Engineer: The target is NADH dehydrogenase [ubiquinone] 1 alpha subcomplex assembly factor 3 from Pacificimonas, possibly a single domain of it.

Target sequence: MGLQKADAPDGAKLIAGLRGDRFVADGEARAGAFLIWPDGIADVALDDIAALDERVLAPILELDPPRDVILIGSGAAMAWPNMDVLAALRERGLGPEVMDSRAAARTYNLLVAEDRAIAALILPLR

Starting minibinder: MTEREKAVAAARELWREVLSKVPPGARVDQQPVFNEFKRRYKIPLPDTTIFVILVQVYLDLIS

In silico complex, binder last:
Amino acid sequence: MGLQKADAPDGAKLIAGLRGDRFVADGEARAGAFLIWPDGIADVALDDIAALDERVLAPILELDPPRDVILIGSGAAMAWPNMDVLAALRERGLGPEVMDSRAAARTYNLLVAEDRAIAALILPLR
Amino acid sequence: MTEREKAVAAARELWREVLSKVPPGARVDQQPVFNEFKRRYKIPLPDTTIFVILVQVYLDLIS
């Protein structure tokens, strides 16, 4: 039966849940926005998804292997980044997918378990 | 109806069928469902977009 979910790779960084309104990742409740991928995590300075630019994403743009999916968690509610940023990511061959941050966290964890080359930007709920 | 909306509707249909055959709370491997989606539906979206849609619909249905 091939319908069972695979477990995440050992040691992969996951978003463990919420402590209050903060996402718990890498053993820590995150105060602000962060980038996460199976091998790393980085806090970023971003208050509003509309202000996203490529510089915020720098830690994940050159990862090896290249990310085939970049999740963009826009905060408590779905909101769009500047379309120029999405176009730039697509031009690099990175698959940007925008959703609210709770959806992004759940999607991130499942895609890590599927052994996908994934990274996520997660904006805080507040 | 946009191609994304068609994919979401198709994903809901497929996931309801798949989930009807497994115990509640059972782990479900996403790759075989993606393969079946691609075989069954011919929606012109990137493979990564289809995969993410399927995962999002799955997560919504089991919530």

Analyst: All structures and outcomes here are computed predictions, with no measurements behind them.

Engineer: The first round is V22M+Q56S. Binder Val22 rests against target Leu3, and binder Gln56 against target Met99. Does binding improve?

Analyst: No, predicted binding declines. Met22 only grazes Leu3, while Ser56, probably too short for Met99, just brushes target Thr107.

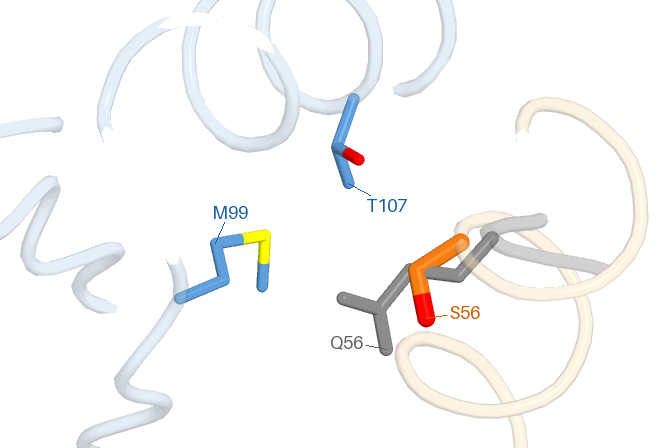
Q56S near target Met99 and Thr107, with the old side chain gray, the new one orange and target residues blue. Each close-up shows one of several predicted models, with close polar atoms joined by dashes; the discussion ignores those that don't recur across predictions.

Engineer: In the binder's loop, Ala26 has no steady contact, while Asp29 touches target Gln4 and lies near target Glu114. Does A26K+D29R damage the interface?

Analyst: No, it likely benefits binding, and becomes the baseline. Lys26 finds no partner, but binder Arg29 and Arg27 both form salt bridges with Glu114, and Arg27 hydrogen-bonds to target Ala113's backbone. Turning repulsion into attraction plausibly explains the gain.

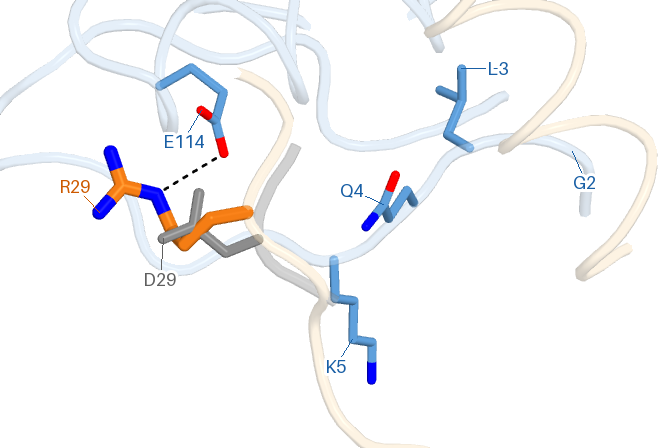
D29R with target Gln4, Lys5 and Glu114.

Engineer: Binder Arg4 pairs with target Glu97, and Arg29 with Glu114. What should R4K+R29E do?

Analyst: It is expected to diminish binding. Both salt bridges disappear, as does the Arg27 bond to Ala113. Glu29 probably restores the repulsion, and the shorter Lys4 makes no lasting contact.

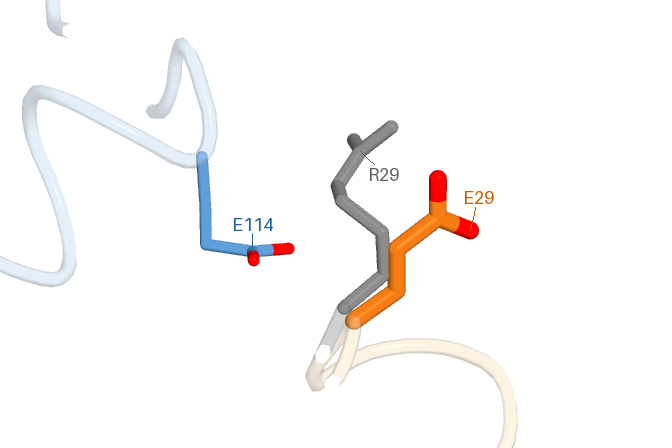
R29E beside target Glu114.

Engineer: Binder Ala9 and Asn35 have no steady target contacts. Does A9E+N35D improve on the baseline?

Analyst: No, predicted binding is on a par, so the baseline stays. Neither new acid engages the target, which may be why.

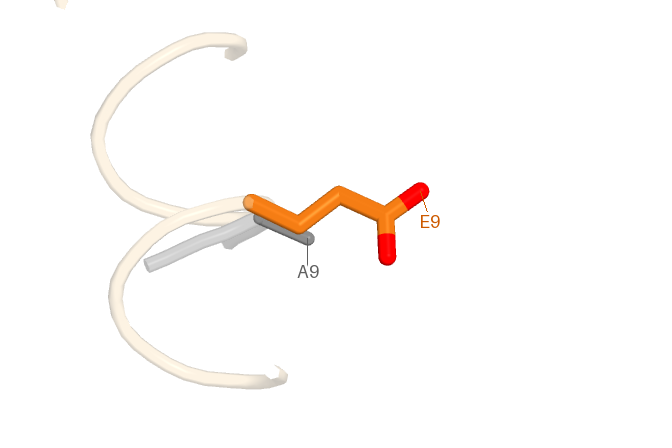
A9E, with no target residue close enough to draw.

Engineer: Next is V28Y+R29Q+Q30E+L59M. Binder Val28 grazes target Glu114, Arg29 pairs with it, and Gln30 hydrogen-bonds to it through the backbone while touching target Leu110. Binder Leu59 lies against target Arg106 and Leu110. Is this damaging?

Analyst: Yes, binding likely suffers badly, with no reliable placement of the binder. Removing a positive charge and adding an acid beside Glu114 looks unfavorable, but four substitutions blur the cause.

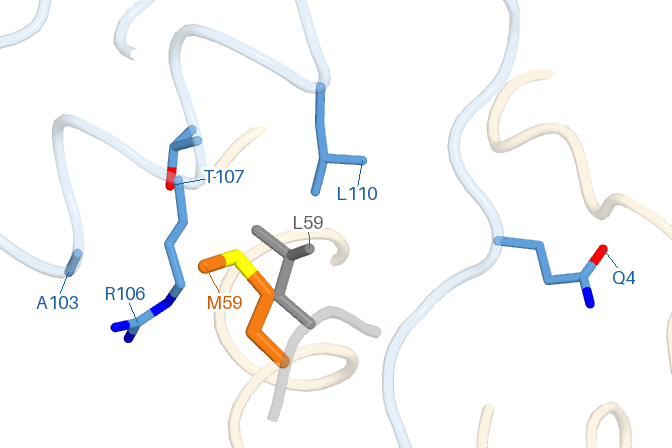
L59M with target Arg106, Thr107 and Leu110.

Engineer: What about Q30E+L59A, changing just those two binder residues that touch target Leu110?

Analyst: It is expected to diminish binding sharply, again without a dependable complex. Glu30 could repel Glu114, and alanine offers much less hydrophobic surface than leucine.

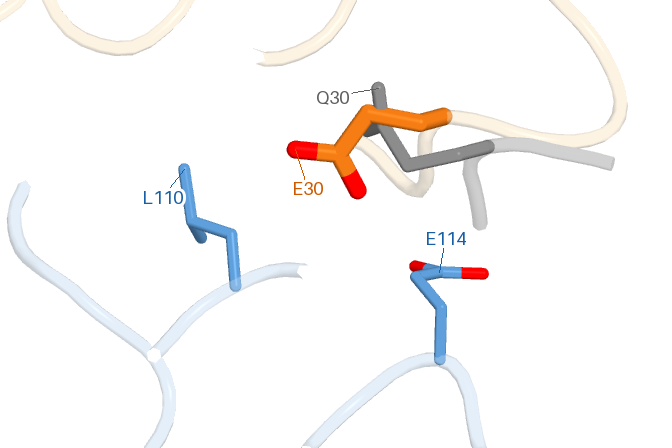
Q30E with target Leu110 and Glu114.

Engineer: Binder Gln56 contacts target Met99, and Leu59 has a backbone hydrogen bond to target Arg106 besides its packing. Does Q56F+L59I improve binding?

Analyst: No, predicted binding falls steeply. Phe56 meets target Ala103 instead. Ile59 keeps the packing but loses that bond, and Arg27 loses its bond to Ala113. Despite new contacts elsewhere, the bulky ring and branched isoleucine may seat the helix poorly.

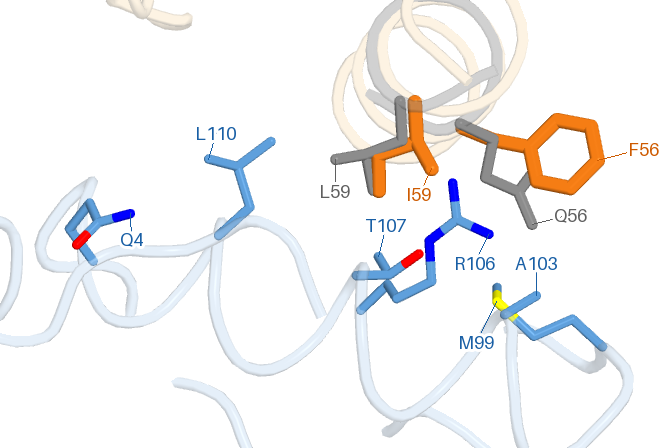
Q56F+L59I with target Met99, Ala103, Arg106 and Leu110.

Engineer: Does R27L+Q30M+V52L+L59F do damage? On the target, Arg27 holds Ala113 and Glu114, Gln30 meets Leu110 and Glu114, Val52 touches Glu97, and Leu59 meets Arg106 and Leu110.

Analyst: Yes, binding likely suffers greatly, and no convincing arrangement emerges. Leucine cannot replace Arg27's salt bridge, and the larger residues at 52 and 59 may crowd the interface.

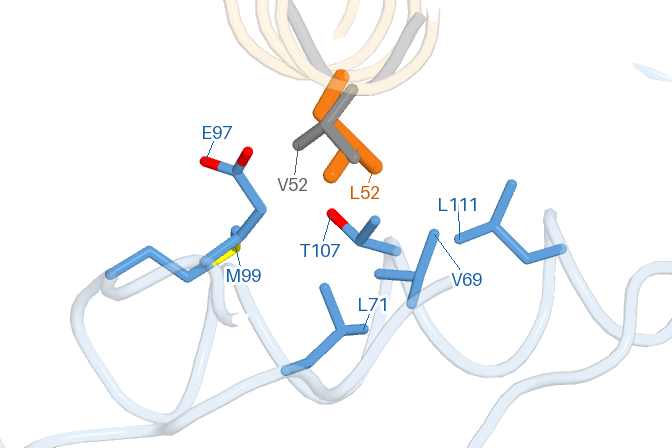
V52L with target Val69, Leu71 and Glu97.

Engineer: Binder Gln31 hydrogen-bonds to target Arg116, and binder Tyr58 leans on target Leu110. What is the effect of Q31H+Y58M?

Analyst: It is expected to diminish binding severely, leaving the binder's position uncertain. Histidine may miss the hydrogen bond, or methionine may cover Leu110 less well than a ring.

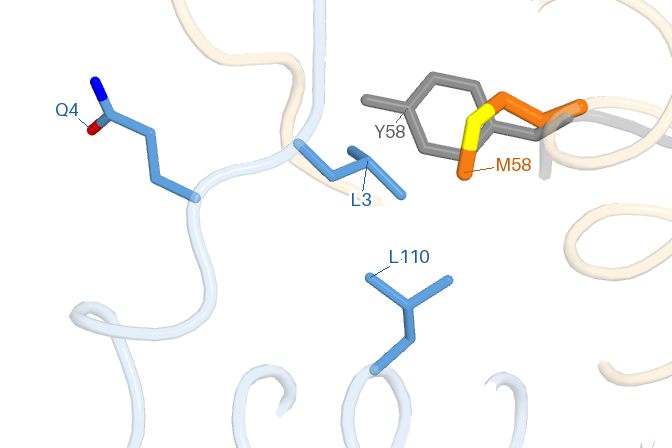
Y58M with target Leu3, Gln4 and Leu110.

Engineer: Binder Phe51 sits against target Leu111 and Arg116, and binder Val55 against target Thr107 and Leu110. Is F51Y+V55A an improvement?

Analyst: Yes, predicted binding improves, making this the baseline. Tyr51 keeps the ring's contacts, Ala55 touches only lightly, and binder Val52 gains target Leu71. A smaller residue at 55 may let the helix settle, though neither substitution is isolated.

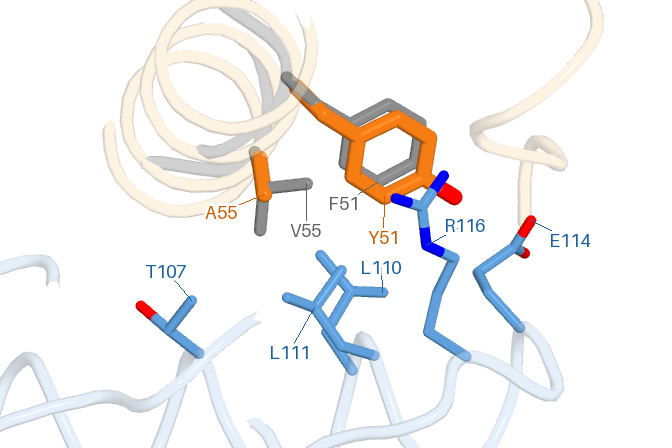
F51Y+V55A with target Thr107, Leu110, Leu111 and Arg116.

Engineer: Binder Arg27 and Arg29 both pair with target Glu114, and Arg27 also holds Ala113. Does R27H+R29Y hurt?

Analyst: Yes, binding likely suffers. His27 touches target Gln4 and Lys5, and Tyr29 touches Gln4, Ala6 and Glu114. These contacts, even with polar ones gained elsewhere, apparently cannot replace the two salt bridges.

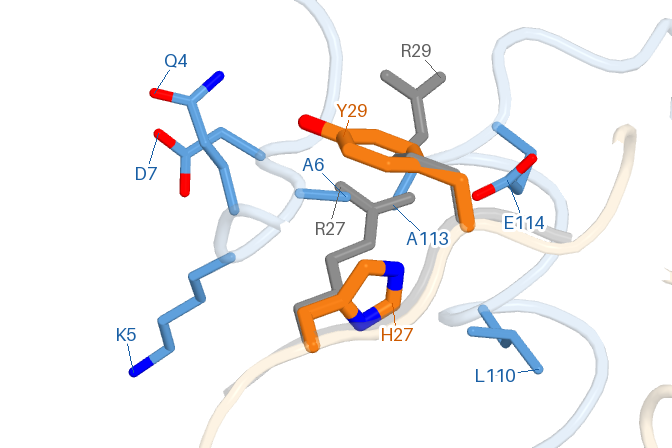
R27H+R29Y with target Gln4, Lys5, Ala6 and Glu114.

Engineer: Binder Gln31 now only skims target Glu114 and Arg116, while Leu59 contacts target Arg106, Thr107 and Leu110. What should Q31L+L59F do?

Analyst: It is expected to diminish binding greatly. Leu31 makes a backbone hydrogen bond to Glu114, but Phe59 loses Thr107, Val52 loses Leu71, and Arg27 loses its Ala113 bond. The ring may wedge the helix away.

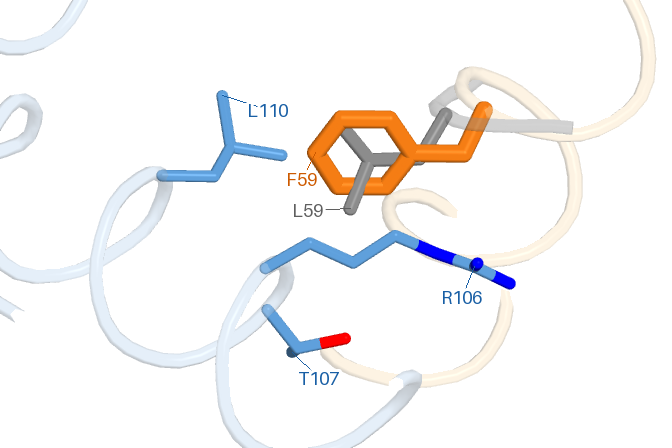
L59F with target Arg106, Thr107 and Leu110.

Engineer: Does A9I+W15T+Q30L+K42T improve binding? Of these binder residues, only Gln30 steadily touches the target, at Leu110 and Glu114.

Analyst: Yes, predicted binding improves, and all four carry forward. Leu30 keeps those contacts, including the backbone hydrogen bond, which needs no polar side chain. Binder Tyr51 gains a hydrogen bond to Glu114. Leucine plausibly suits Leu110 better, but the other three, though still out of contact, could contribute.

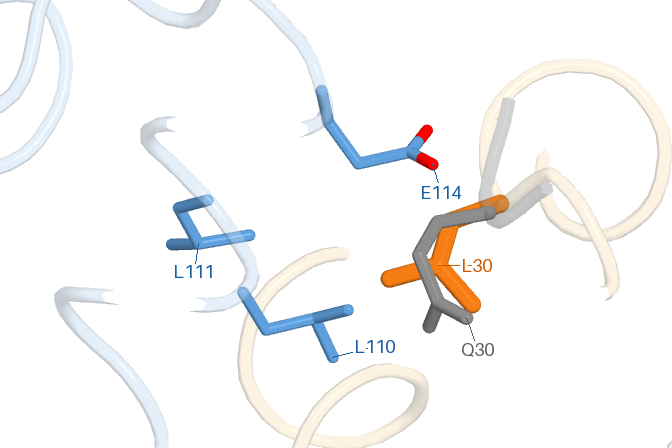
Q30L with target Leu110, Leu111 and Glu114.

Engineer: Binder Arg27 now bridges target Asp7 and Glu114, and Arg29 still pairs with Glu114. Is R27Y+R29S damaging?

Analyst: Yes, binding likely suffers. Tyr27 hydrogen-bonds to Glu114 and touches target Lys5 and Ala6, while Ser29 hardly reaches Glu114. Neutral residues seem a poor match for these acids.

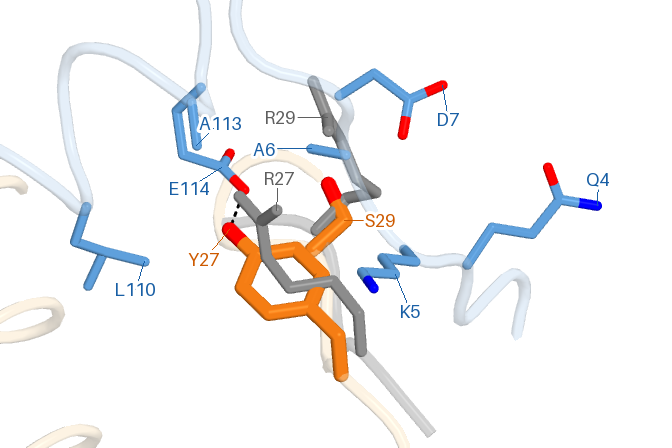
R27Y+R29S with target Lys5, Ala6, Asp7 and Glu114.

Engineer: What about R29M+Y51S+A55G+L59K? On the target, Arg29 pairs with Glu114, Tyr51 meets Leu111, Glu114 and Arg116, Ala55 skims Thr107, Leu110 and Leu111, and Leu59 meets Arg106 and Leu110.

Analyst: It is expected to diminish binding drastically, with no trustworthy docking. Possible causes include the lost charge and ring, a helix loosened by glycine, and lysine beside the positive Arg106.

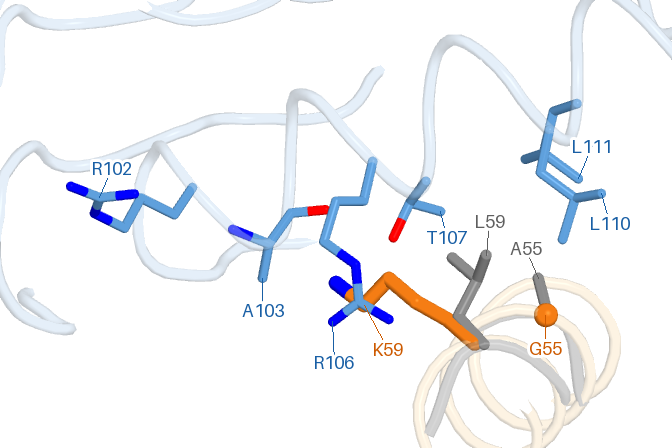
L59K+A55G laid onto the earlier design's pose, with target Arg106, Thr107 and Leu110.

Engineer: Binder Leu30 contacts target Leu110 and Glu114, Thr49 hydrogen-bonds to target Glu97, Ala55 touches lightly, and Asp60 has no steady partner. Does L30P+T49I+A55G+D60N help?

Analyst: No, predicted binding drops heavily, and the complex is unresolved. Proline lacks a backbone NH to donate, isoleucine lacks threonine's hydroxyl, and glycine favors helices less. Any could matter.

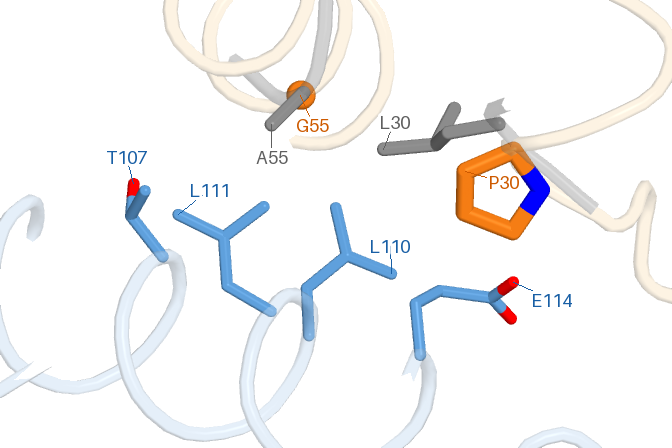
L30P+A55G with target Thr107, Leu110, Leu111 and Glu114.

Engineer: Does R27Y+L30H harm the interface? Binder Arg27 engages target Asp7, Ala113 and Glu114, and Leu30 engages Leu110 and Glu114.

Analyst: Yes, binding likely suffers badly. Tyr27 trades its salt bridges for a Glu114 hydrogen bond and Leu110 contact. His30 keeps leucine's partners, so contacts alone don't explain the size of the drop. R27Y+R29S costs less, hinting that histidine fits poorly.

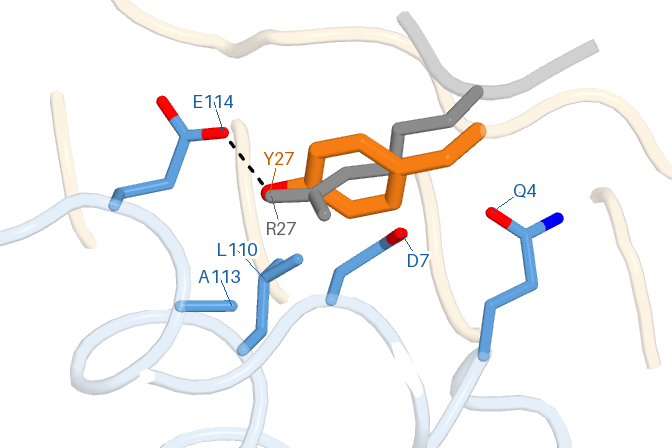
R27Y with target Asp7, Leu110, Ala113 and Glu114.

Engineer: Binder Arg29 pairs with target Glu114, and Leu59 rests on target Arg106 and Leu110. What is the effect of R29Q+L59I?

Analyst: It is expected to diminish binding. Ile59 retains both partners, whereas Gln29 scarcely contacts Glu114, so the lost salt bridge is the likelier cause.

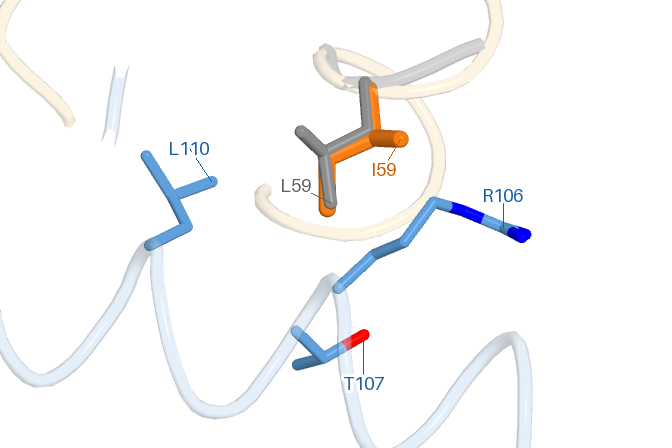
L59I with target Arg106, Thr107 and Leu110.

Engineer: Which design is best overall?

Analyst: The one combining A26K+D29R, F51Y+V55A and A9I+W15T+Q30L+K42T. It is predicted to bind far better than the start, with a confidently modelled interface.

Final sequence: MTEREKAVIAARELTREVLSKVPPGKRVRLQPVFNEFKRRYTIPLPDTTIYVILAQVYLDLIS

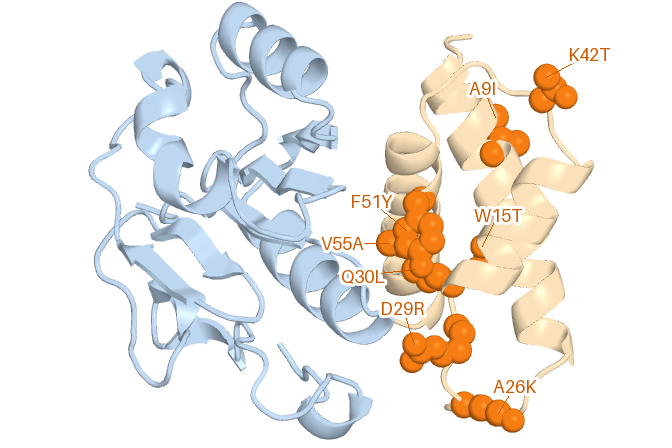
The whole final complex, with the target pale blue, the binder pale orange and side chains that differ from the start as orange spheres.

Engineer: What does this target want from a binder?

Analyst: The predictions favor positive charge facing its acids: binder Arg27 and Arg29 at target Glu114, with Arg27 also reaching Asp7, and binder Arg4 and the Thr49 hydroxyl at target Glu97. Backbone hydrogen bonds from binder positions 30 and 31 also hold Glu114.

They favor hydrophobic cover for target Leu110 from binder Leu30, Tyr58 and Leu59, and binder Tyr51 against target Leu111 and Arg116, with a small alanine at 55. Binder Thr48, Val52 and Gln56 cover target Val69, Leu71 and Met99, respectively.

They disfavor acids near Glu114, removing the loop arginines, proline or histidine at 30, glycine at 55, and replacing Gln56 or Leu59. These substitutions all come in combinations, so their individual effects remain inferences.